Target, a nuclear transport factor 2 family protein from Actinomycetes: MTTTTAIDPTALVTAIQNRDSSALAASYAPDAVISIVDHDHPPASPQVLSGRAEIEAYYRDVCGRNLDHAVPTIVSTDTVLAFEQNCRYPDGVTVTCVTVASVFDGLITRQTIVQAWD

Starting nanobody, numbered sequentially along the chain: QVQLVESGGGLVQPRGSLRLSCAASGFSVRRAYMSWYRQAPGKEREMVSTIFGRRGRTNYSDSVKGRFTISRDNAKNTVYLHMNSLKPEDTAVYYCNADTPIGSPWGQGTQVTVSS

Predicted complex (target, then binder):
Amino acid sequence: MTTTTAIDPTALVTAIQNRDSSALAASYAPDAVISIVDHDHPPASPQVLSGRAEIEAYYRDVCGRNLDHAVPTIVSTDTVLAFEQNCRYPDGVTVTCVTVASVFDGLITRQTIVQAWD
Amino acid sequence: QVQLVESGGGLVQPRGSLRLSCAASGFSVRRAYMSWYRQAPGKEREMVSTIFGRRGRTNYSDSVKGRFTISRDNAKNTVYLHMNSLKPEDTAVYYCNADTPIGSPWGQGTQVTVSS
Repeated sequence: MTTTTAIDPTALVTAIQNRDSSALAASYAPDAVISIVDHDHPPASPQVLSGRAEIEAYYRDVCGRNLDHAVPTIVSTDTVLAFEQNCRYPDGVTVTCVTVASVFDGLITRQTIVQAWD
Repeated sequence: QVQLVESGGGLVQPRGSLRLSCAASGFSVRRAYMSWYRQAPGKEREMVSTIFGRRGRTNYSDSVKGRFTISRDNAKNTVYLHMNSLKPEDTAVYYCNADTPIGSPWGQGTQVTVSS
């Protein structure tokens, strides 16, 4: 009987809050896909990041921004990861992100992010 | 592909004025977090001013409040920095930056030199 591992929610939250793009990217399968819905990318035409290289580039960009990240709610099982993330600029402008993701063998394989900007 | 191009820098006398422009392509300035930064020789890059949101909420560093004004022209997709009462301490390369859902481009910068 092979035990699958859930993504460690403490390690993930630490990586997010410390802006550690390499640790974040390491949580993804090599062929993982992220779909992002935001004010420029509606559900019918989301932004799609395919593969770890594009995902790491995305996180390198986000982690380099002048804003703080908080993760008030996270749920992690061996098949599902879901969390809310609040990103706040020094002047109070906020982005709220909600993520639901599929997990296999301790790695994210597919993820949807919904972003709402102030 | 997102891009920013700054222009309008130059040499100016103290108490003079300049207007910097930041032309954006690949995204709408109305929906991005737009910033001006500056970097003087030997110093860290510092935030100067920001503009965000449909109503154009602005913010300024303490060093430029009351002298600089950020604005934008959504039809031209361009952000401006109106610099008045310039001081030698304002000498720097000025950079435009945008945070967008798809990336955070920086311009190549435009030099502002205020003679001492």

All structures and mutation effects described here were inferred from computer predictions rather than measured.

## Candidate 1: p.Tyr33Arg

The starting nanobody served as the template, the best design so far. Its Tyr33, in CDR1, lay against target Tyr89, Asp91 and Val93 and hydrogen-bonded to Asp91. With arginine there, predicted binding was far weaker, and no reliable complex emerged. Although arginine could in principle pair with Asp91, its flexible chain probably could not replace the ring's fit.

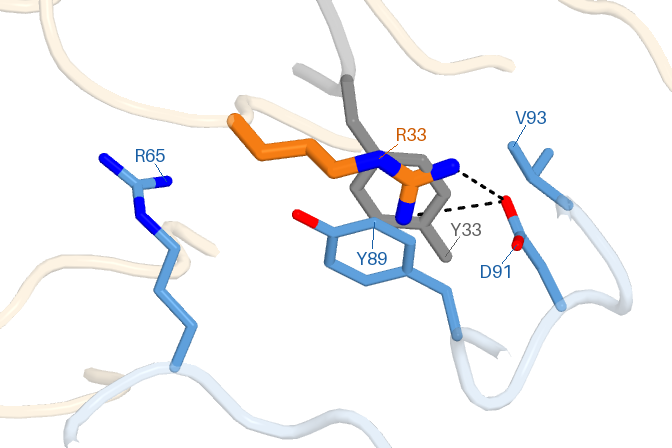
The p.Tyr33Arg mutation near target Arg65, Tyr89, Asp91 and Val93, with the old side chain gray, the new one orange and target residues blue. In every panel, a dashed line is a polar contact in that particular model; the text follows the consensus of the predictions, so the two can differ.

## Candidate 2: p.Arg31Pro

Binder Arg31, also in CDR1, formed a salt bridge with target Asp40, rested on His39 and hydrogen-bonded to it through the backbone. The proline variant underperformed badly in silico, and its placement was uncertain. Proline lacks both the charge and a backbone NH, and it restricts loop shape; any of these may have mattered.

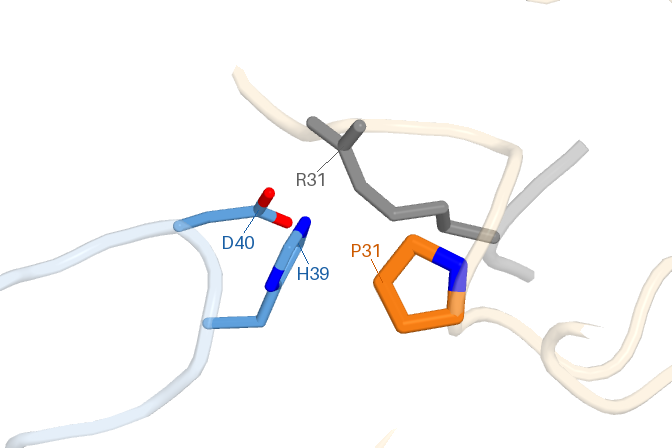
The p.Arg31Pro mutation beside target His39 and Asp40.

## Candidate 3: p.Tyr33Leu

Leucine replaced the binder tyrosine that touched target Tyr89, Asp91 and Val93. This was predicted to impair binding severely, and no dependable binding mode was found. Leucine is hydrophobic but has neither a flat ring nor a hydroxyl, so greasy bulk alone appeared insufficient.

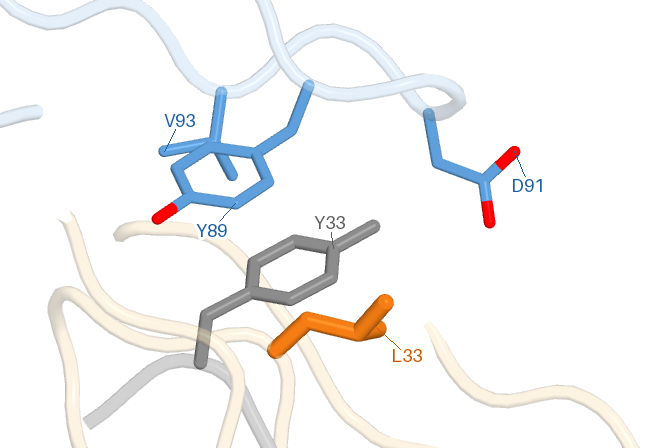
The p.Tyr33Leu mutation with target Tyr89, Asp91 and Val93.

## Candidate 4: p.Thr100Ser

In CDR3, binder Thr100 made a backbone hydrogen bond to target Arg65. Shortening it to serine left predicted binding about the same, and the template was kept. The bond survived, as might be expected of a main-chain contact, while one from the backbone of binder Ser104 to target Asp61 disappeared. Threonine's methyl group seemed to contribute little.

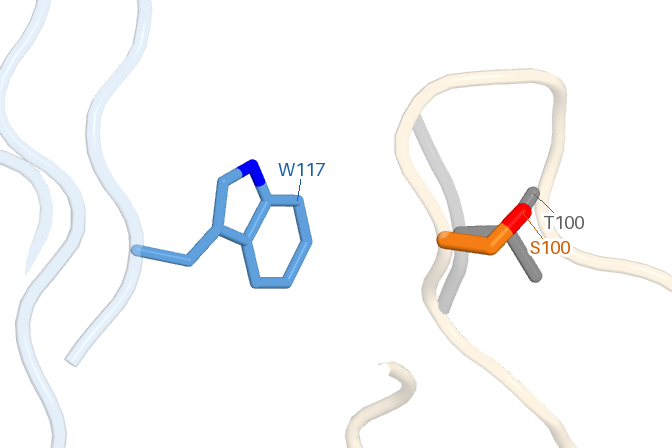
The p.Thr100Ser mutation shown with target Trp117.

## Candidate 5: p.Arg57Asn

Binder Arg57, in CDR2, only grazed target Asp91, Gly92 and Val93. The asparagine variant was a much poorer predicted binder and could not be placed with certainty. Such faint contacts do not explain the loss, though removing a positive charge near an acidic loop may have contributed.

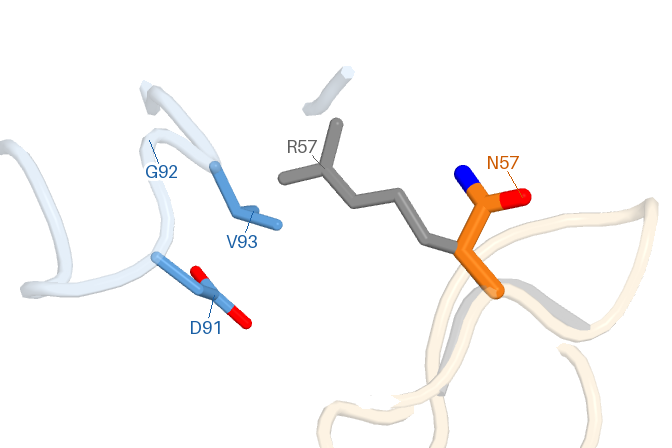
The p.Arg57Asn mutation, superimposed on the template's pose, near target Asp91, Gly92 and Val93.

## Candidate 6: p.Tyr33Asn

This mutation put a small amide in place of the binder ring that met target Tyr89, Asp91 and Val93. The candidate was predicted to bind far worse, with no trustworthy pose. Asparagine can donate hydrogen bonds, but it was probably too short to span the patch that tyrosine covered.

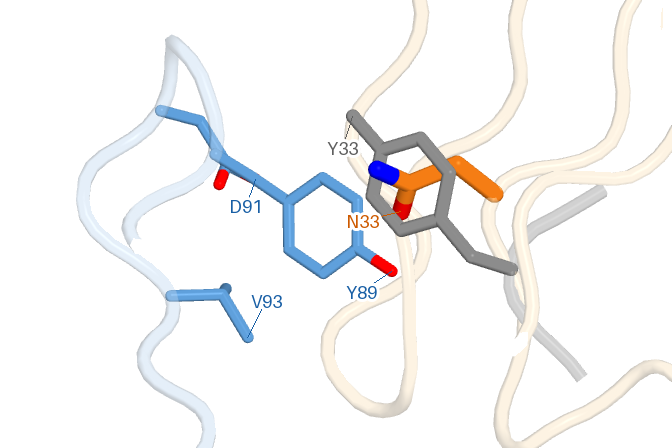
The p.Tyr33Asn mutation alongside target Tyr89, Asp91 and Val93.

## Candidate 7: p.Phe52Trp

The ring of binder Phe52, in CDR2, sat against target Val93, Trp117 and Asp118. Enlarging it to tryptophan made predicted binding much weaker and left the complex poorly defined. The site may have had too little room for a fused double ring.

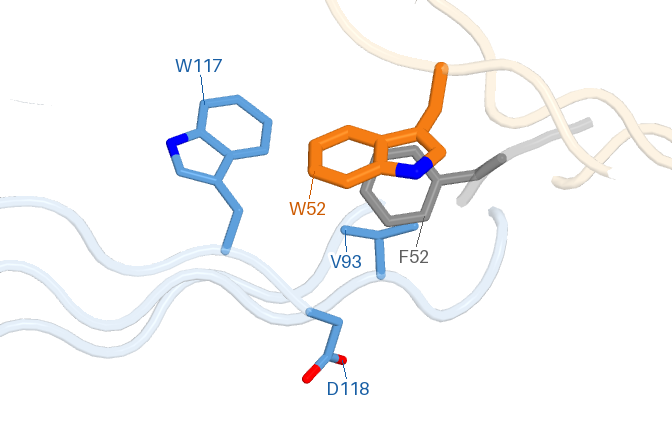
The p.Phe52Trp mutation with target Val93, Trp117 and Asp118.

## Candidate 8: p.Asp99Gln

Binder Asp99, in CDR3, contacted target Arg65 and Tyr89 and hydrogen-bonded to the latter. Glutamine performed about equally in silico and was not adopted. It kept these contacts, suggesting that a negative charge was dispensable.

Elsewhere, binder Ser28 gained hydrogen bonds to target Asp40, and binder Arg31 gained one to His39 while losing its salt bridge. Binder Tyr33 lost its bond to Asp91 and its contact with Val93. These shifts may have offset one another.

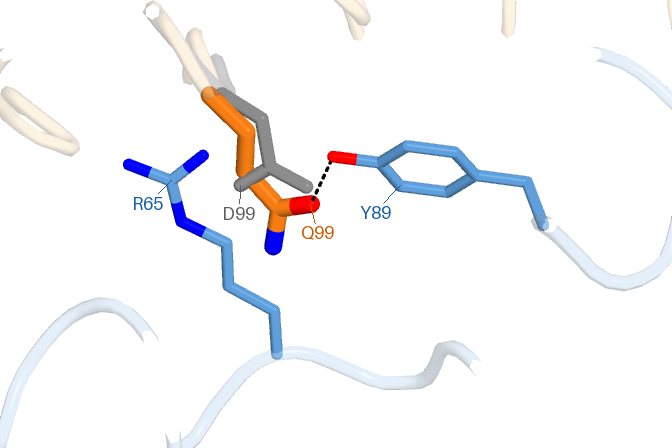
The p.Asp99Gln mutation next to target Arg65 and Tyr89.

## Candidate 9: p.Asp99Met

Methionine was next substituted for the binder aspartate facing target Arg65 and Tyr89. It was predicted to impair binding greatly, and no convincing complex formed. Since glutamine, of similar length, had been tolerated, the likelier problem was the loss of a polar group able to bond with Tyr89.

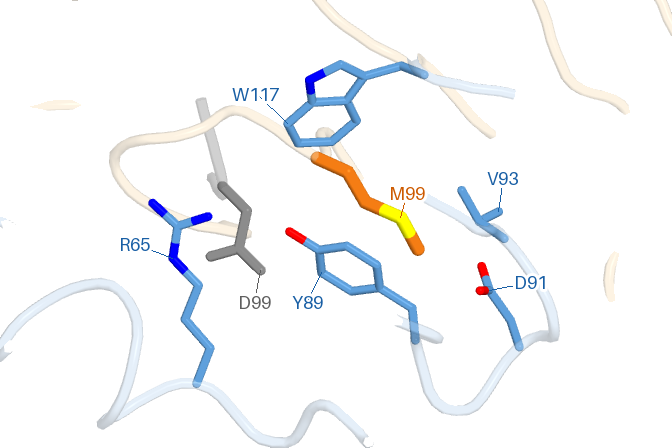
The p.Asp99Met mutation among target Arg65, Tyr89, Asp91, Val93 and Trp117.

## Candidate 10: p.Tyr33Phe

Phenylalanine removed only the hydroxyl from binder Tyr33, which hydrogen-bonded to target Asp91 and touched Tyr89 and Val93. The candidate underperformed by a wide margin in silico, without a reliable pose. This pointed to the hydroxyl as important. Candidate 8 had lost the Asp91 bond at no net cost, however, so that bond may not be the whole explanation.

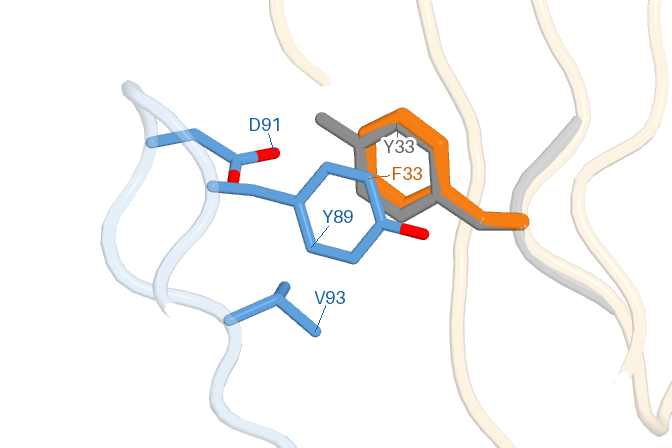
The p.Tyr33Phe mutation, overlaid on the template's pose, with target Tyr89, Asp91 and Val93.

## Candidate 11: p.Ile102Thr

Binder Ile102, in CDR3, leaned on target His41 and Gln47. With threonine, predicted binding was far stronger, and this candidate became the template.

Thr102 kept the His41 contact but no longer reached Gln47. Binder Pro101 now also touched target Asp40, and binder Ser104 settled against Arg65. A smaller, polar side chain plausibly suited these polar neighbours better and let the loop sit closer.

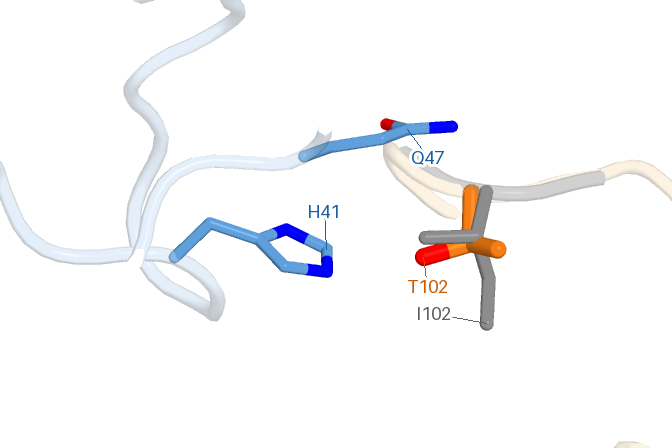
The p.Ile102Thr mutation near target His41 and Gln47.

## Candidate 12: p.Pro101Thr

In the new template, Pro101 of CDR3 nestled against target Asp38, His39, Asp40 and Trp117. The threonine variant outperformed it in silico and became the template in turn, carrying p.Ile102Thr forward.

Thr101 retained those contacts and added a hydrogen bond to Asp40. Threonine is compact like proline but can donate hydrogen bonds, which probably made it a better match for this acidic loop.

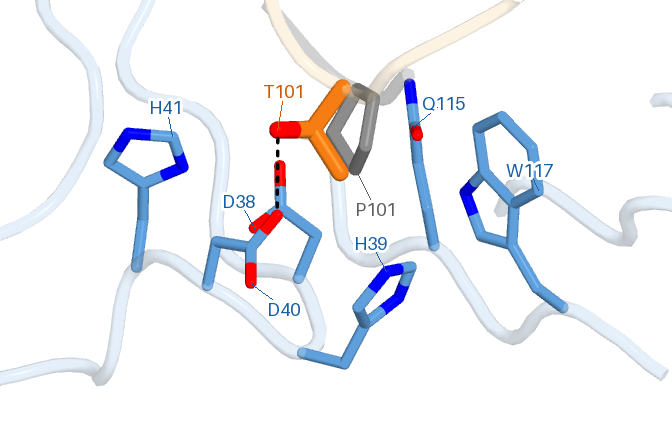
The p.Pro101Thr mutation surrounded by target Asp38, His39, Asp40, His41, Gln115 and Trp117.

## Candidate 13: p.Tyr33Trp

Binder Tyr33 still lay on target Tyr89, Asp91 and Val93, bonded to Asp91, when it was changed to tryptophan. The result was a far poorer predicted binder with no well-defined pose. Tryptophan offers both a ring and a hydrogen-bond donor, but its greater width and differently placed donor presumably did not fit.

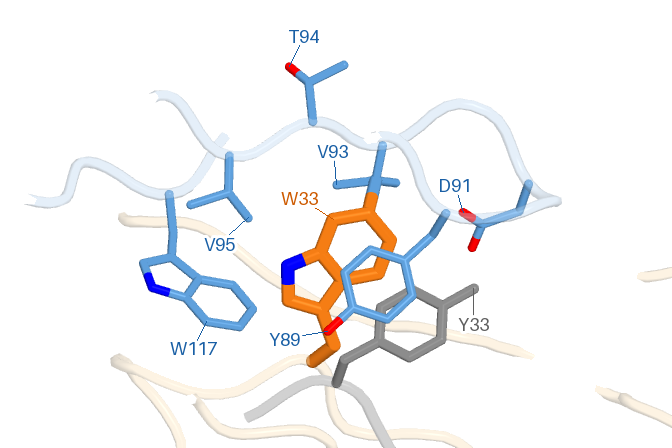
The p.Tyr33Trp mutation with target Tyr89, Asp91, Val93, Thr94, Val95 and Trp117.

## Candidate 14: p.Ser104Asn

In CDR3 of the template, Ser104 rested against target Arg65. The asparagine variant was predicted to bind worse and was set aside. Asn104 touched and hydrogen-bonded to Asp61, on a target helix, but gave up the Arg65 contact. The new bond apparently did not repay that loss, a reminder that adding a hydrogen bond need not improve an interface.

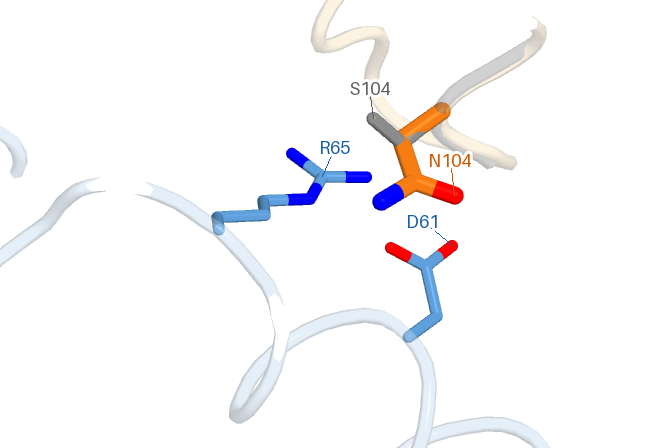
The p.Ser104Asn mutation beside target Asp61 and Arg65.

## Candidate 15: p.Phe52Ile

Isoleucine replaced the binder phenylalanine that contacted target Val93, Trp117 and Asp118. Predicted binding was weaker, so Phe52 stayed. Ile52 reached only Val93. Together with the tryptophan result, this suggested that a single aromatic ring was large enough to reach Trp117 and Asp118 without crowding the site.

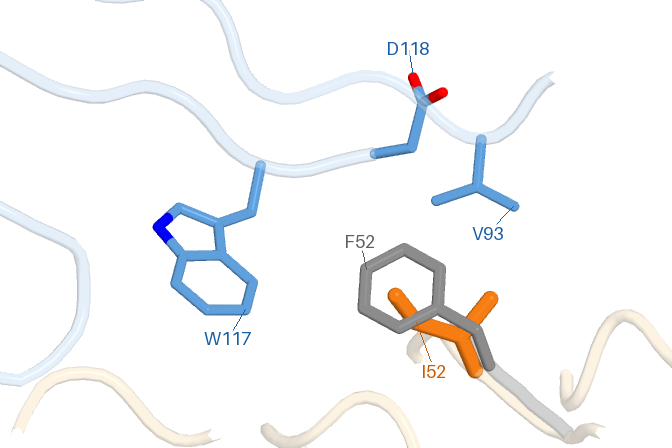
The p.Phe52Ile mutation facing target Val93, Trp117 and Asp118.

## Candidate 16: p.Tyr33Lys

Lysine took the place of binder Tyr33, the partner of target Tyr89, Asp91 and Val93. This candidate was predicted to bind much worse, and its position on the target was unresolved. As with arginine, a positive charge near Asp91 seemed no substitute for a rigid ring bearing a hydroxyl.

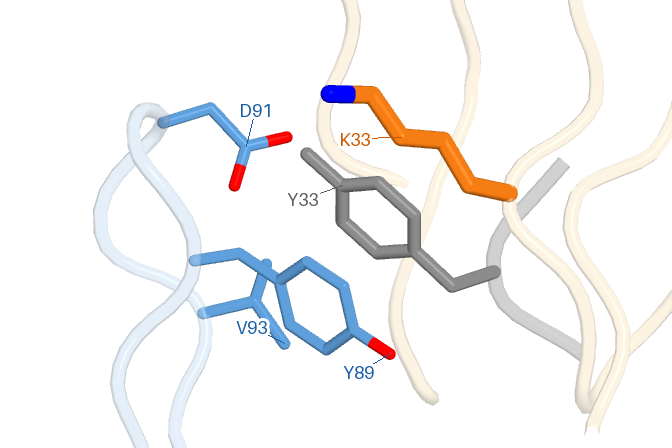
The p.Tyr33Lys mutation near target Tyr89, Asp91 and Val93.

## The resulting design

The best design was candidate 12, which combined p.Ile102Thr and p.Pro101Thr. It far outperformed the starting nanobody in silico, and its interface was modelled with confidence.

Final sequence: QVQLVESGGGLVQPRGSLRLSCAASGFSVRRAYMSWYRQAPGKEREMVSTIFGRRGRTNYSDSVKGRFTISRDNAKNTVYLHMNSLKPEDTAVYYCNADTTTGSPWGQGTQVTVSS

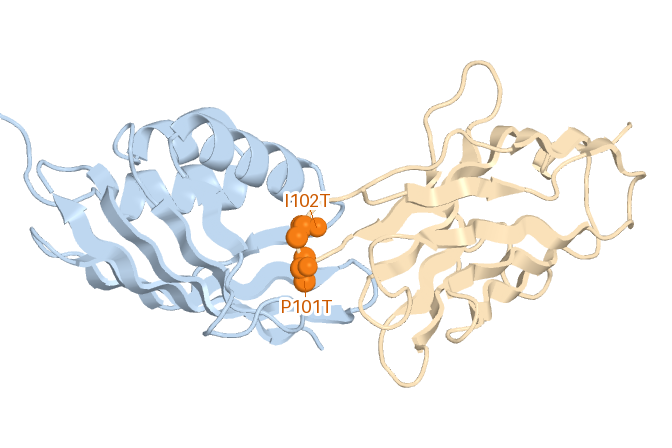
The whole final complex, with the target pale blue, the binder pale orange and the side chains that differ from the start as orange spheres.

## What this target wants

At the target patch formed by Tyr89, Asp91 and Val93, the predictions favored tyrosine at binder position 33, probably for both its shape and its hydroxyl. Aliphatic, amide, basic and other aromatic replacements all fared far worse. Against target Val93, Trp117 and Asp118, they favored Phe52 over a larger ring or a branched chain. In the final model, binder Thr50 and Asn59 also engaged Asp91, though neither was varied, and binder Arg57 lay against Val93.

Along the polar target loop from Asp38 to His41, the predictions favored small, hydroxyl-bearing threonines at binder positions 101 and 102. They also favored keeping Arg31, paired with target Asp40.

Around target Arg65 and Tyr89, they favored a hydrogen-bonding side chain at binder position 99, either aspartate or glutamine, and a small serine at 104. Binder Thr100 and Gly103 held Arg65 through their backbones, and position 100 also accepted serine. The changes to avoid, by these predictions, were any of the tested replacements of Tyr33 or Phe52, proline at 31, methionine at 99, and asparagine at 57 or 104.